Designing a minibinder against the ribosome maturation factor RimP

The target was RimP from an unclassified Candidatus Omnitrophota bacterium, a protein that helps the small ribosomal subunit mature. The sequence used may represent one domain of it.

Target sequence: MFEELTHKIHDLIMSSLEPMSSELIELNIKQRAKTFVVGLLVDRPQGGITIDECSAINKHIVRELERMRLLGENFEVDVASPGVDRPLKTCRDFERVRGRCVRFHLRGPLDHKLEYAGIIREVKDTAVVIDARGQMMELNFDNIHKAVQVL

The site combined a helical face, running from Ile51 to Glu66, with strand residues including Thr35 and Phe75 to Asp78, and loop residues including Lys34, Glu73 and Asn74. The binder was a 93-residue miniprotein.

Starting binder, the first lead: SEEVERRLKFVDLVLSRVPGVSPEIRERARRIVRENPDVLLQVALRKIKRLLEERGVDLDTFFKYIRMFYPSYAGNGPSSGEAALKLLMANVD

Predicted starting complex, target first:
Amino acid sequence: MFEELTHKIHDLIMSSLEPMSSELIELNIKQRAKTFVVGLLVDRPQGGITIDECSAINKHIVRELERMRLLGENFEVDVASPGVDRPLKTCRDFERVRGRCVRFHLRGPLDHKLEYAGIIREVKDTAVVIDARGQMMELNFDNIHKAVQVL
Amino acid sequence: SEEVERRLKFVDLVLSRVPGVSPEIRERARRIVRENPDVLLQVALRKIKRLLEERGVDLDTFFKYIRMFYPSYAGNGPSSGEAALKLLMANVD
Repeated sequence: MFEELTHKIHDLIMSSLEPMSSELIELNIKQRAKTFVVGLLVDRPQGGITIDECSAINKHIVRELERMRLLGENFEVDVASPGVDRPLKTCRDFERVRGRCVRFHLRGPLDHKLEYAGIIREVKDTAVVIDARGQMMELNFDNIHKAVQVL
Repeated sequence: SEEVERRLKFVDLVLSRVPGVSPEIRERARRIVRENPDVLLQVALRKIKRLLEERGVDLDTFFKYIRMFYPSYAGNGPSSGEAALKLLMANVD
């Protein structure tokens, strides 16, 4: 079944990414005809992973899957970075964009506004602290409907 | 099928430029293509790479001519851009 195999692939990927100073953001495994397609979204802990770094990770994962024979010979690996338009959801997502500008859409108003844009200054377990045009504000994750990086 | 014939032409073209590819190696590579009609191209090419490795054939030249001829093989489809070639080569090389 996919569940046991997916777990083994996930463990292989996590073991491979650690020495390469990279984090797994998403893993998607599909089967098209007789081929497994293994899609990874990856980034550096501080963000900014390059295309060449993604390619190097891609080649390494292919070689490890071949060596371990977890998927046989009929597989493809696609390693990519997340796009800037990917919504930020987790504490780790906000950590990777520390120092960058993010637009927030809130579930309930704060200071009579439902939208804020600010630079990520601090990420806590339950909240993010932003600098909104010189005003430091704390936004609870519970009140964040959507957060997207801006230029 | 038409796709298998396109892949055979592509593989024949690539291998025609690679030194050390005997008629026997070429026939084995053609068999790999015919026997794997339902896999992605990069999977078939990885199988051919393994064949070439086992026979001591220069892989750098093999990769060079894949890069050179892939755009003609891919044509005008959504798989014809520079990104598609990078993904192909990340799975073959």

Every structure and outcome here was computed, and none was measured in an experiment.

Round 1. Lys86Ser + Leu87Val changed two neighbours in the binder's fifth helix, which had rested against the target's Ile51 and Asp78, respectively. Predicted binding was weaker. Ser86 found no steady partner and Val87 only grazed the target's Glu76 and Asp78, although binder Asp38 gained contact with target Lys34. The shorter side chains probably lacked reach.

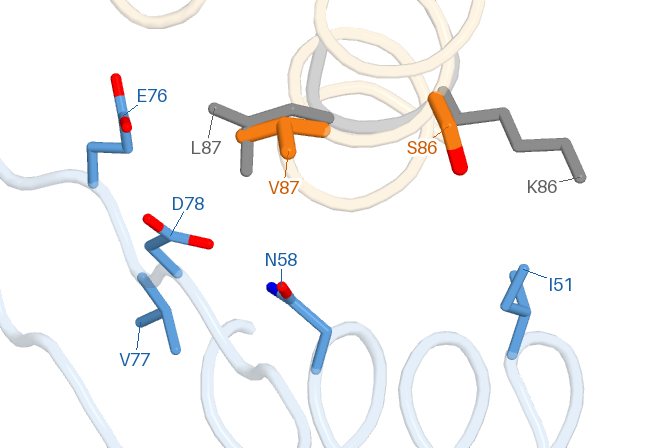
Lys86Ser + Leu87Val near target Ile51, Glu76 and Asp78, with old side chains gray, new ones orange and target residues blue. Dashes in these pictures mark polar contacts in a single prediction; the text goes by what most predictions agree on, which may be fewer bonds.

Round 2. Lys47Glu reversed a charge in the binder's third helix, where the lysine had formed a salt bridge with target Glu73 and a hydrogen bond with Asn74. The replacement was predicted to be severely damaging. No reliable binding arrangement emerged, plausibly because an attraction to Glu73 had become a repulsion.

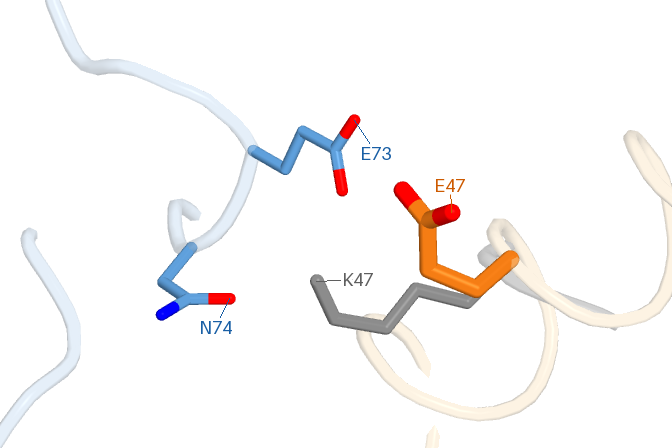
Lys47Glu laid onto the earlier pose, beside target Glu73 and Asn74.

Round 3. Leu40Phe + Asp93Gly altered two binder loop positions. Leu40 had lain against target Thr35 and Glu76, while the backbone of Asp93 had hydrogen-bonded to target Arg63. Predicted binding fell sharply, and the binder could not be placed with confidence. Either a bulky ring or a looser chain end could have been responsible.

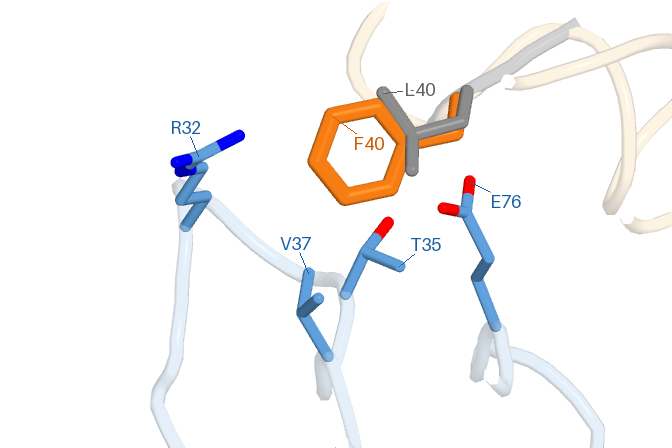
Leu40Phe laid onto the earlier pose, near target Arg32, Thr35 and Glu76.

Round 4. Phe63Lys + Leu85His replaced hydrophobic residues in the binder's fourth and fifth helices, neither in steady contact with the target. The pair was predicted to be damaging, and the pose became uncertain. Interface contacts did not explain this, though the original residues may have supported the binder's own fold.

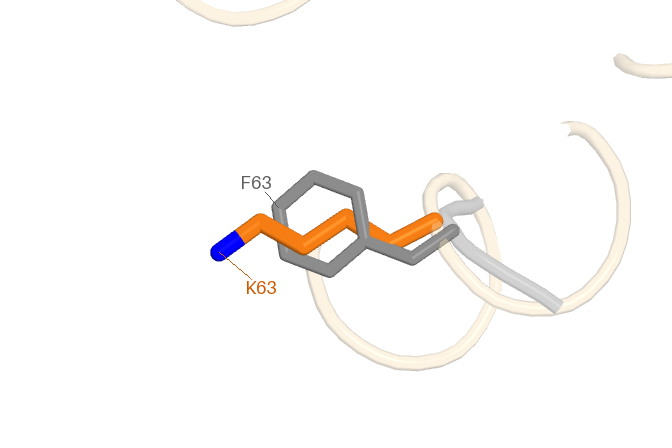
Phe63Lys, with no target residue close enough to be drawn.

Round 5. Leu87Lys + Asn91Trp returned to the fifth helix. Leu87 had touched target Asp78, and Asn91 had sat against Glu76 and Val77, hydrogen-bonding to the latter's backbone. Predicted binding was much weaker, with no dependable pose. Tryptophan may have been too large to take over that bond, but its effect could not be separated from the lysine's.

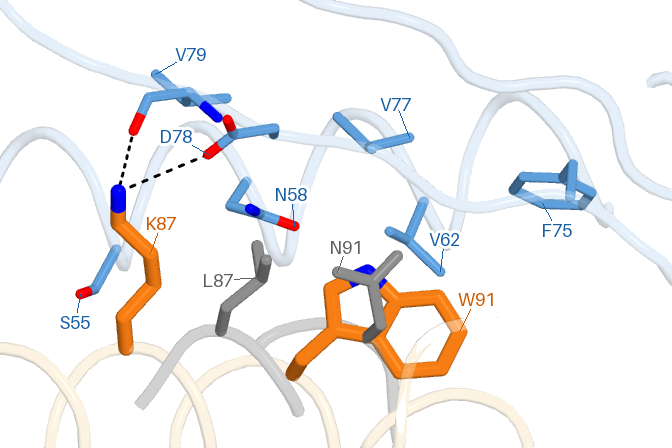
Leu87Lys + Asn91Trp near target Asn58, Val77 and Asp78.

Round 6. Leu59Val shortened a residue in the binder's fourth helix that had no steady target contact. This was predicted to be tolerated. Valine likewise stayed clear of the target and presumably kept enough hydrophobic character for the fold. With nothing gained, the starting design remained the current lead.

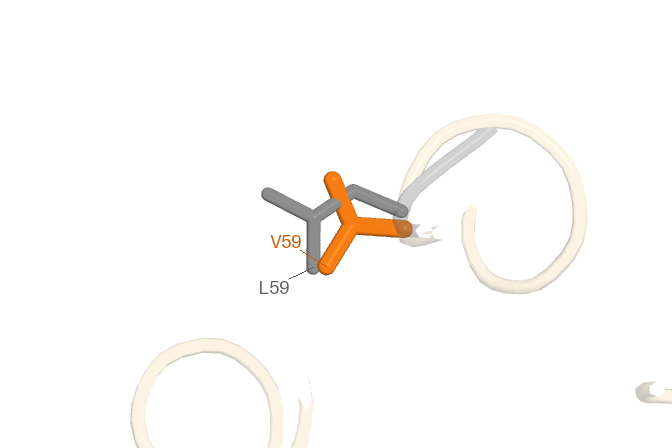
Leu59Val, with no target residue near enough to show.

Round 7. Ala90Phe put an aromatic ring in the fifth helix, where a methyl group had met target Asn58. Predicted binding weakened, and the complex lacked a trustworthy pose. The two helices probably approached too closely here to admit a ring.

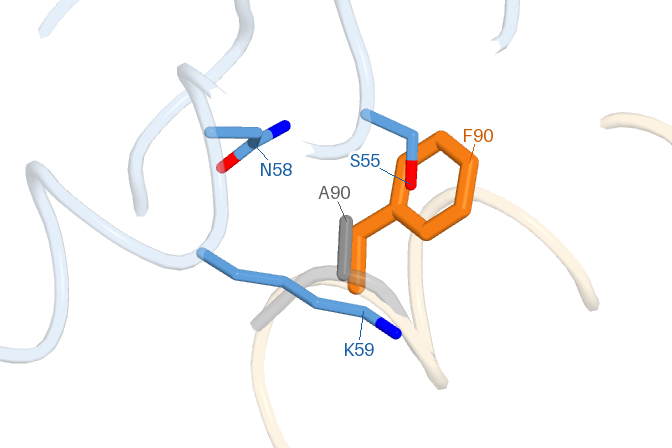
Ala90Phe beside target Ser55, Asn58 and Lys59.

Round 8. Leu40Phe + Leu87Ala enlarged the binder's loop leucine, which had touched target Thr35 and Glu76, and trimmed the helical leucine that had touched Asp78. The combination was predicted to be highly damaging. Its placement was unresolved, and suspicion fell on the phenylalanine shared with round 3, though it had yet to be tried alone.

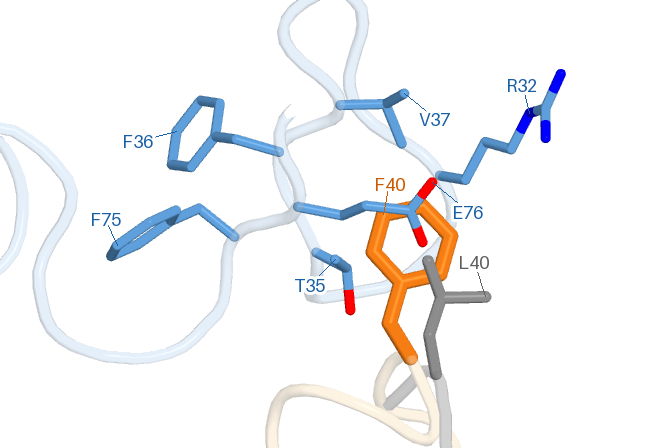
Leu40Phe laid onto the earlier pose, near target Thr35, Phe75 and Glu76.

Round 9. Leu40Phe alone changed the binder's contact with target Thr35 and Glu76. Predicted binding was far weaker, again without a convincing pose. This replacement was therefore sufficient to account for the losses in rounds 3 and 8, leaving its companions' effects unknown. The rigid ring probably crowded the target's strands.

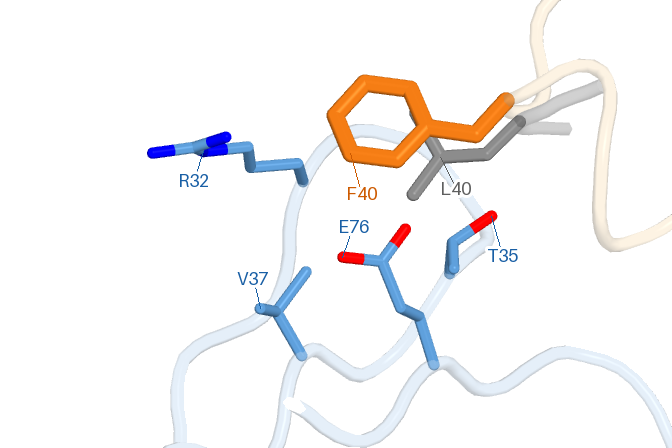
Leu40Phe on its own, laid onto the earlier pose near target Thr35, Val37 and Glu76.

Round 10. Leu40Ala cut the same side chain, which had lain on target Thr35 and Glu76, down to a methyl group. It was predicted to be advantageous, and this design became the current lead. The backbone of Ala40 now hydrogen-bonded to Thr35, suggesting that the loop could settle closer. The gain came even though binder Arg67 now lay near target Lys59, a like charge.

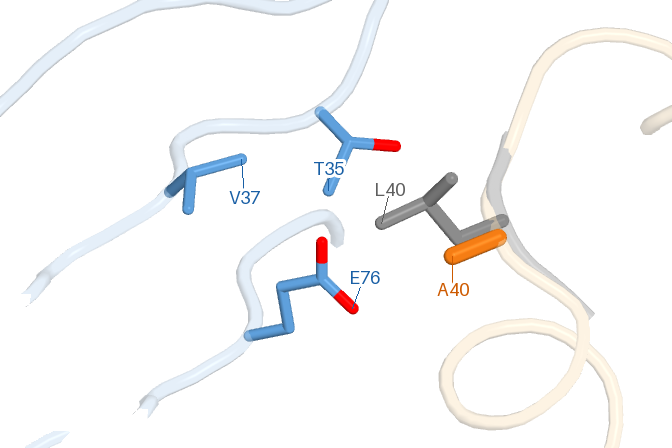
Leu40Ala beside target Thr35, Val37 and Glu76.

Round 11. Lys86Asn removed a fifth-helix charge that, in the current lead, formed a salt bridge with target Asp52. Predicted binding was essentially unchanged, and the replacement was not kept. Asn86 had no steady target contact, so the bridge seemed to contribute little, as is common for ion pairs exposed to water.

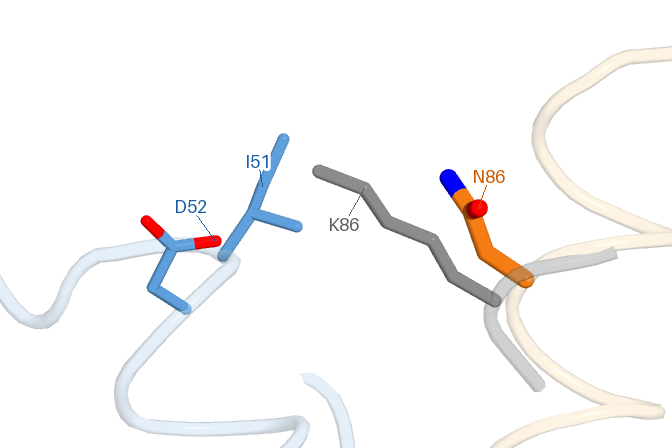
Lys86Asn near target Ile51 and Asp52.

Round 12. Gln42Ser + Met68Glu changed the binder's third and fourth helices. Gln42 had both leaned on and hydrogen-bonded to target Glu76, whereas Met68 had no steady target partner. Predicted binding was stronger, and both replacements entered the current lead. Ser42 kept the hydrogen bond, while Glu68 stayed off the target. Binder Asp38 gained a backbone-to-backbone hydrogen bond with target Lys34, Ala40 nestled against Thr35, Val43 reached Phe75, and binder Arg67 no longer sat close to target Lys59. The smaller serine may have allowed closer seating, and the glutamate may have offset nearby positive charge, but neither was tested alone.

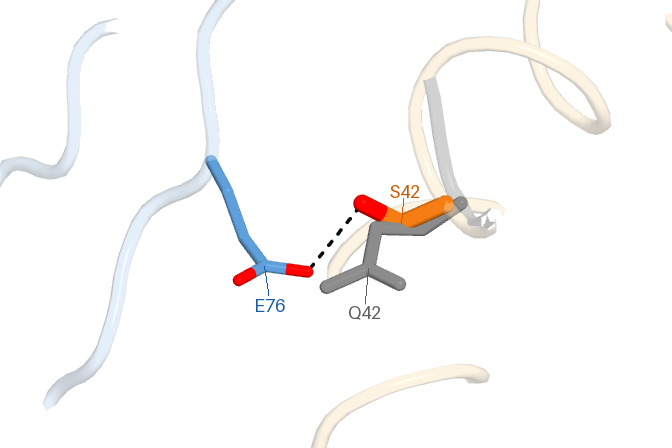
Gln42Ser beside target Glu76.

Round 13. Pro71Gly exchanged a rigid residue for a flexible one in the binder's fourth helix, at a position without steady target contact. The change was predicted to be neutral and was not carried forward. Glycine made no lasting contact either, so rigidity here appeared to matter little to the interface.

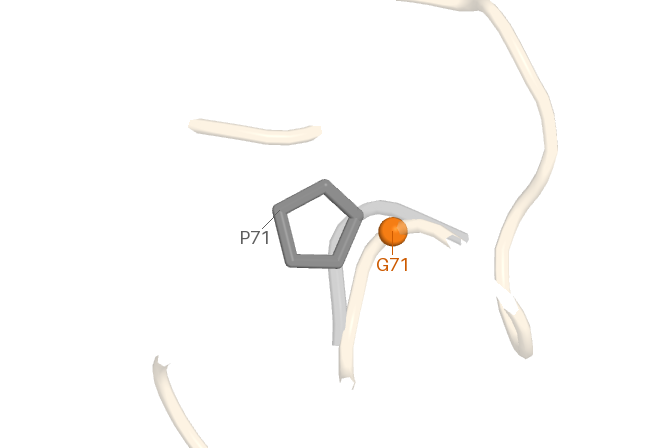
Pro71Gly, with no target residue within drawing range.

Round 14. Ser42Gln + Leu87Asn restored the binder's original glutamine, where serine had hydrogen-bonded to target Glu76, and replaced the leucine resting on Asp78. Together they were predicted to be damaging. Gln42 bonded to and pressed on Glu76, Asn87 bonded to the backbone of target Val77, and binder Asp93 gained a salt bridge with target Lys59. However, binder Asp38 lost its hold on target Lys34, and Ala40 lost its hydrogen bond to Thr35. Those loop contacts seemed to be worth more than the new ones, though either replacement could have disturbed them.

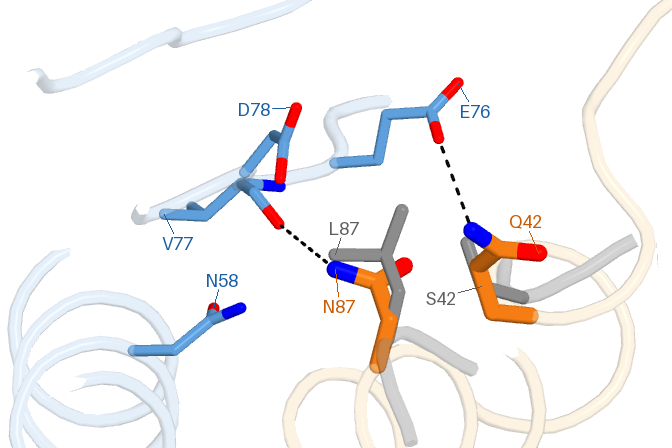
Ser42Gln + Leu87Asn near target Glu76, Val77 and Asp78.

Round 15. Ala40Val added two methyl groups to the binder loop residue that touched target Thr35 and bonded to it through the backbone. Predicted binding was drastically weaker. Val40 held no steady contact with the target. Size alone could not explain this, because the larger leucine had been accommodated in the starting design. Valine branches right beside the backbone, which may have prevented the loop's close approach.

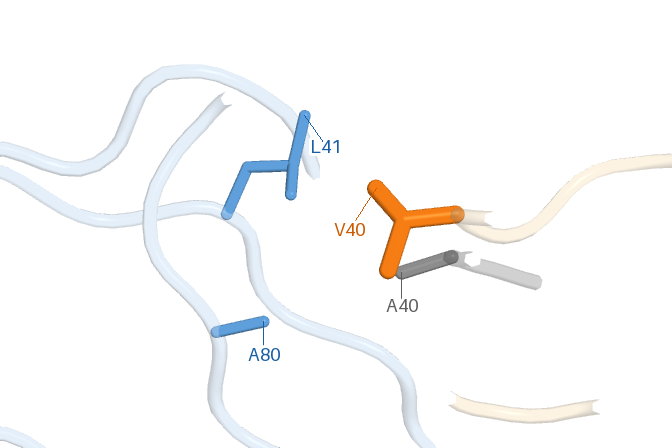
Ala40Val with the old binder laid onto the new pose, near target Leu41 and Ala80.

Round 16. Ala40Tyr + Val43Tyr introduced rings where binder Ala40 had met target Thr35 and where Val43, in the third helix, had rested on Asn74 and Phe75. The prediction was for severe damage, with no credible pose. Crowding at position 40 would agree with the phenylalanine result, although Tyr43 may also have contributed.

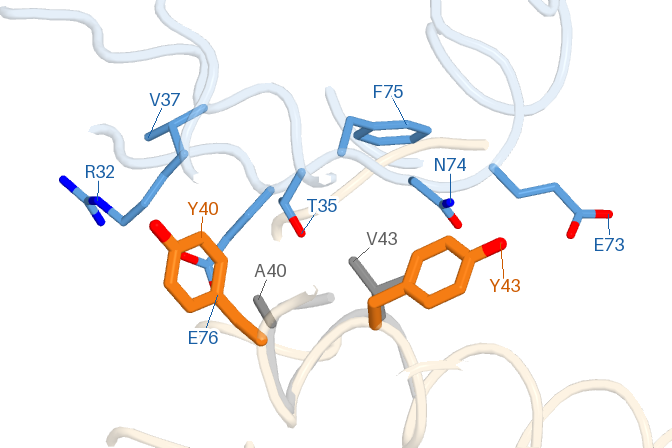
Ala40Tyr + Val43Tyr laid onto the earlier pose, near target Thr35, Asn74 and Phe75.

Round 17. Ser42Glu + Lys47Gln changed the binder's hydrogen-bond partner for target Glu76 and its partner for Glu73 and Asn74. Predicted binding dropped steeply, and the binder's position was left in doubt. The pair placed an acid beside Glu76 and removed a positive charge beside Glu73, both probably unwelcome on this acidic stretch.

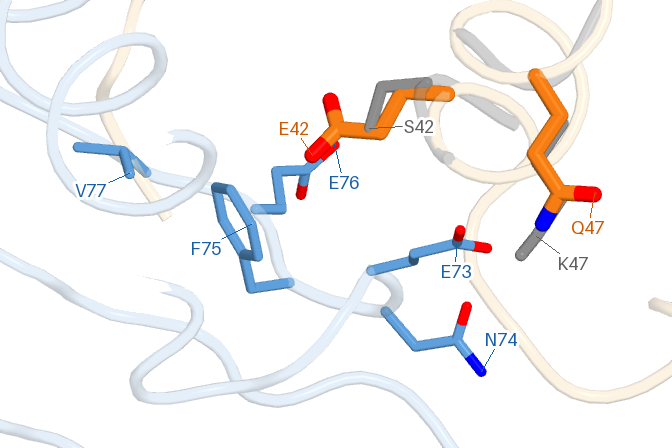
Ser42Glu + Lys47Gln laid onto the earlier pose, near target Glu73, Asn74 and Glu76.

Round 18. Val43Thr + Glu82Ser put hydroxyl groups at two binder positions. Val43 had lain against target Asn74 and Phe75, while Glu82, in the fifth helix, had no steady target contact. The pair was predicted to be strongly damaging. Thr43 still touched Asn74 and now hydrogen-bonded to the backbone of Phe75, and Ser82 stayed off the target. As in round 14, binder Asp38 let go of target Lys34 and Ala40 lost its bond to Thr35. Trading a nonpolar contact for a polar one may have shifted the loop, though an effect of Ser82 could not be excluded.

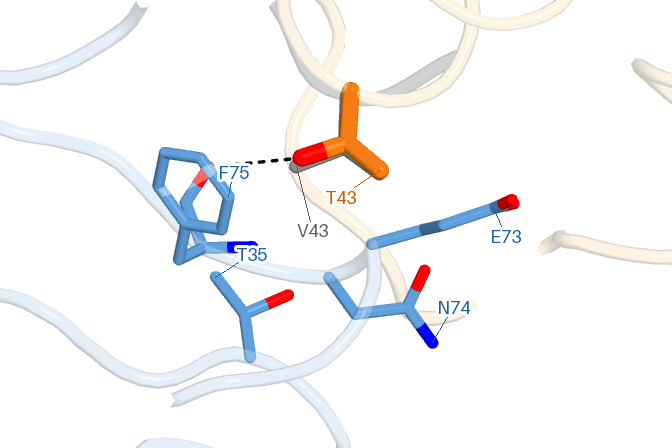
Val43Thr near target Thr35, Asn74 and Phe75.

The best design overall was the one from round 12, carrying Leu40Ala + Gln42Ser + Met68Glu. Its predicted binding was far stronger than that of the starting design, and its interface was modelled with confidence.

Final binder: SEEVERRLKFVDLVLSRVPGVSPEIRERARRIVRENPDVALSVALRKIKRLLEERGVDLDTFFKYIREFYPSYAGNGPSSGEAALKLLMANVD

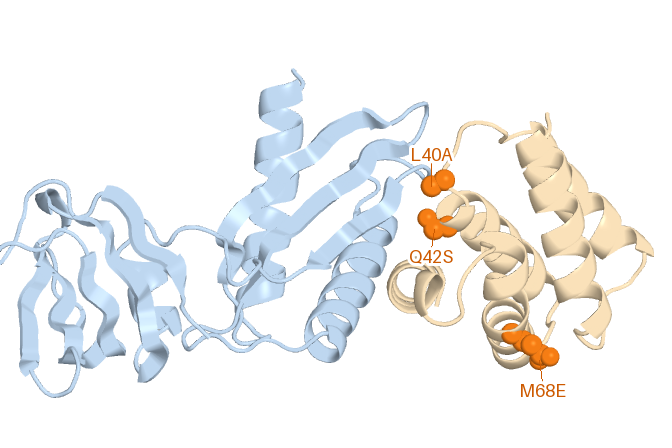
The final complex, with the target pale blue, the binder pale orange and the side chains that differ from the start as orange spheres.

The predictions favored a binder whose loop lay close to the target, with the backbones of Asp38 and Ala40 bonded to target Lys34 and Thr35. Alanine suited position 40, whereas aromatic rings and valine did not. In the third helix, the favored design had a small, neutral hydrogen-bond donor at 42 for target Glu76 and a compact nonpolar side chain at 43 against Asn74 and Phe75. Binder Arg46, Lys47 and Arg50 supplied positive charge to target Glu66 and Glu73, although only the lysine was varied.

In the fifth helix, the predictions favored keeping Leu87 against target Asp78, a small residue at 90 against Asn58, and Asn91 bonded to the backbone of Val77, with positions 87 and 91 tested only in pairs. The salt bridge from binder Lys86 appeared dispensable. The changes to avoid were bulk where the proteins met closely, acids facing the target's glutamates, polar replacements for hydrophobic residues that might support the fold, and new hydrogen bonds gained at the expense of the loop's backbone contacts.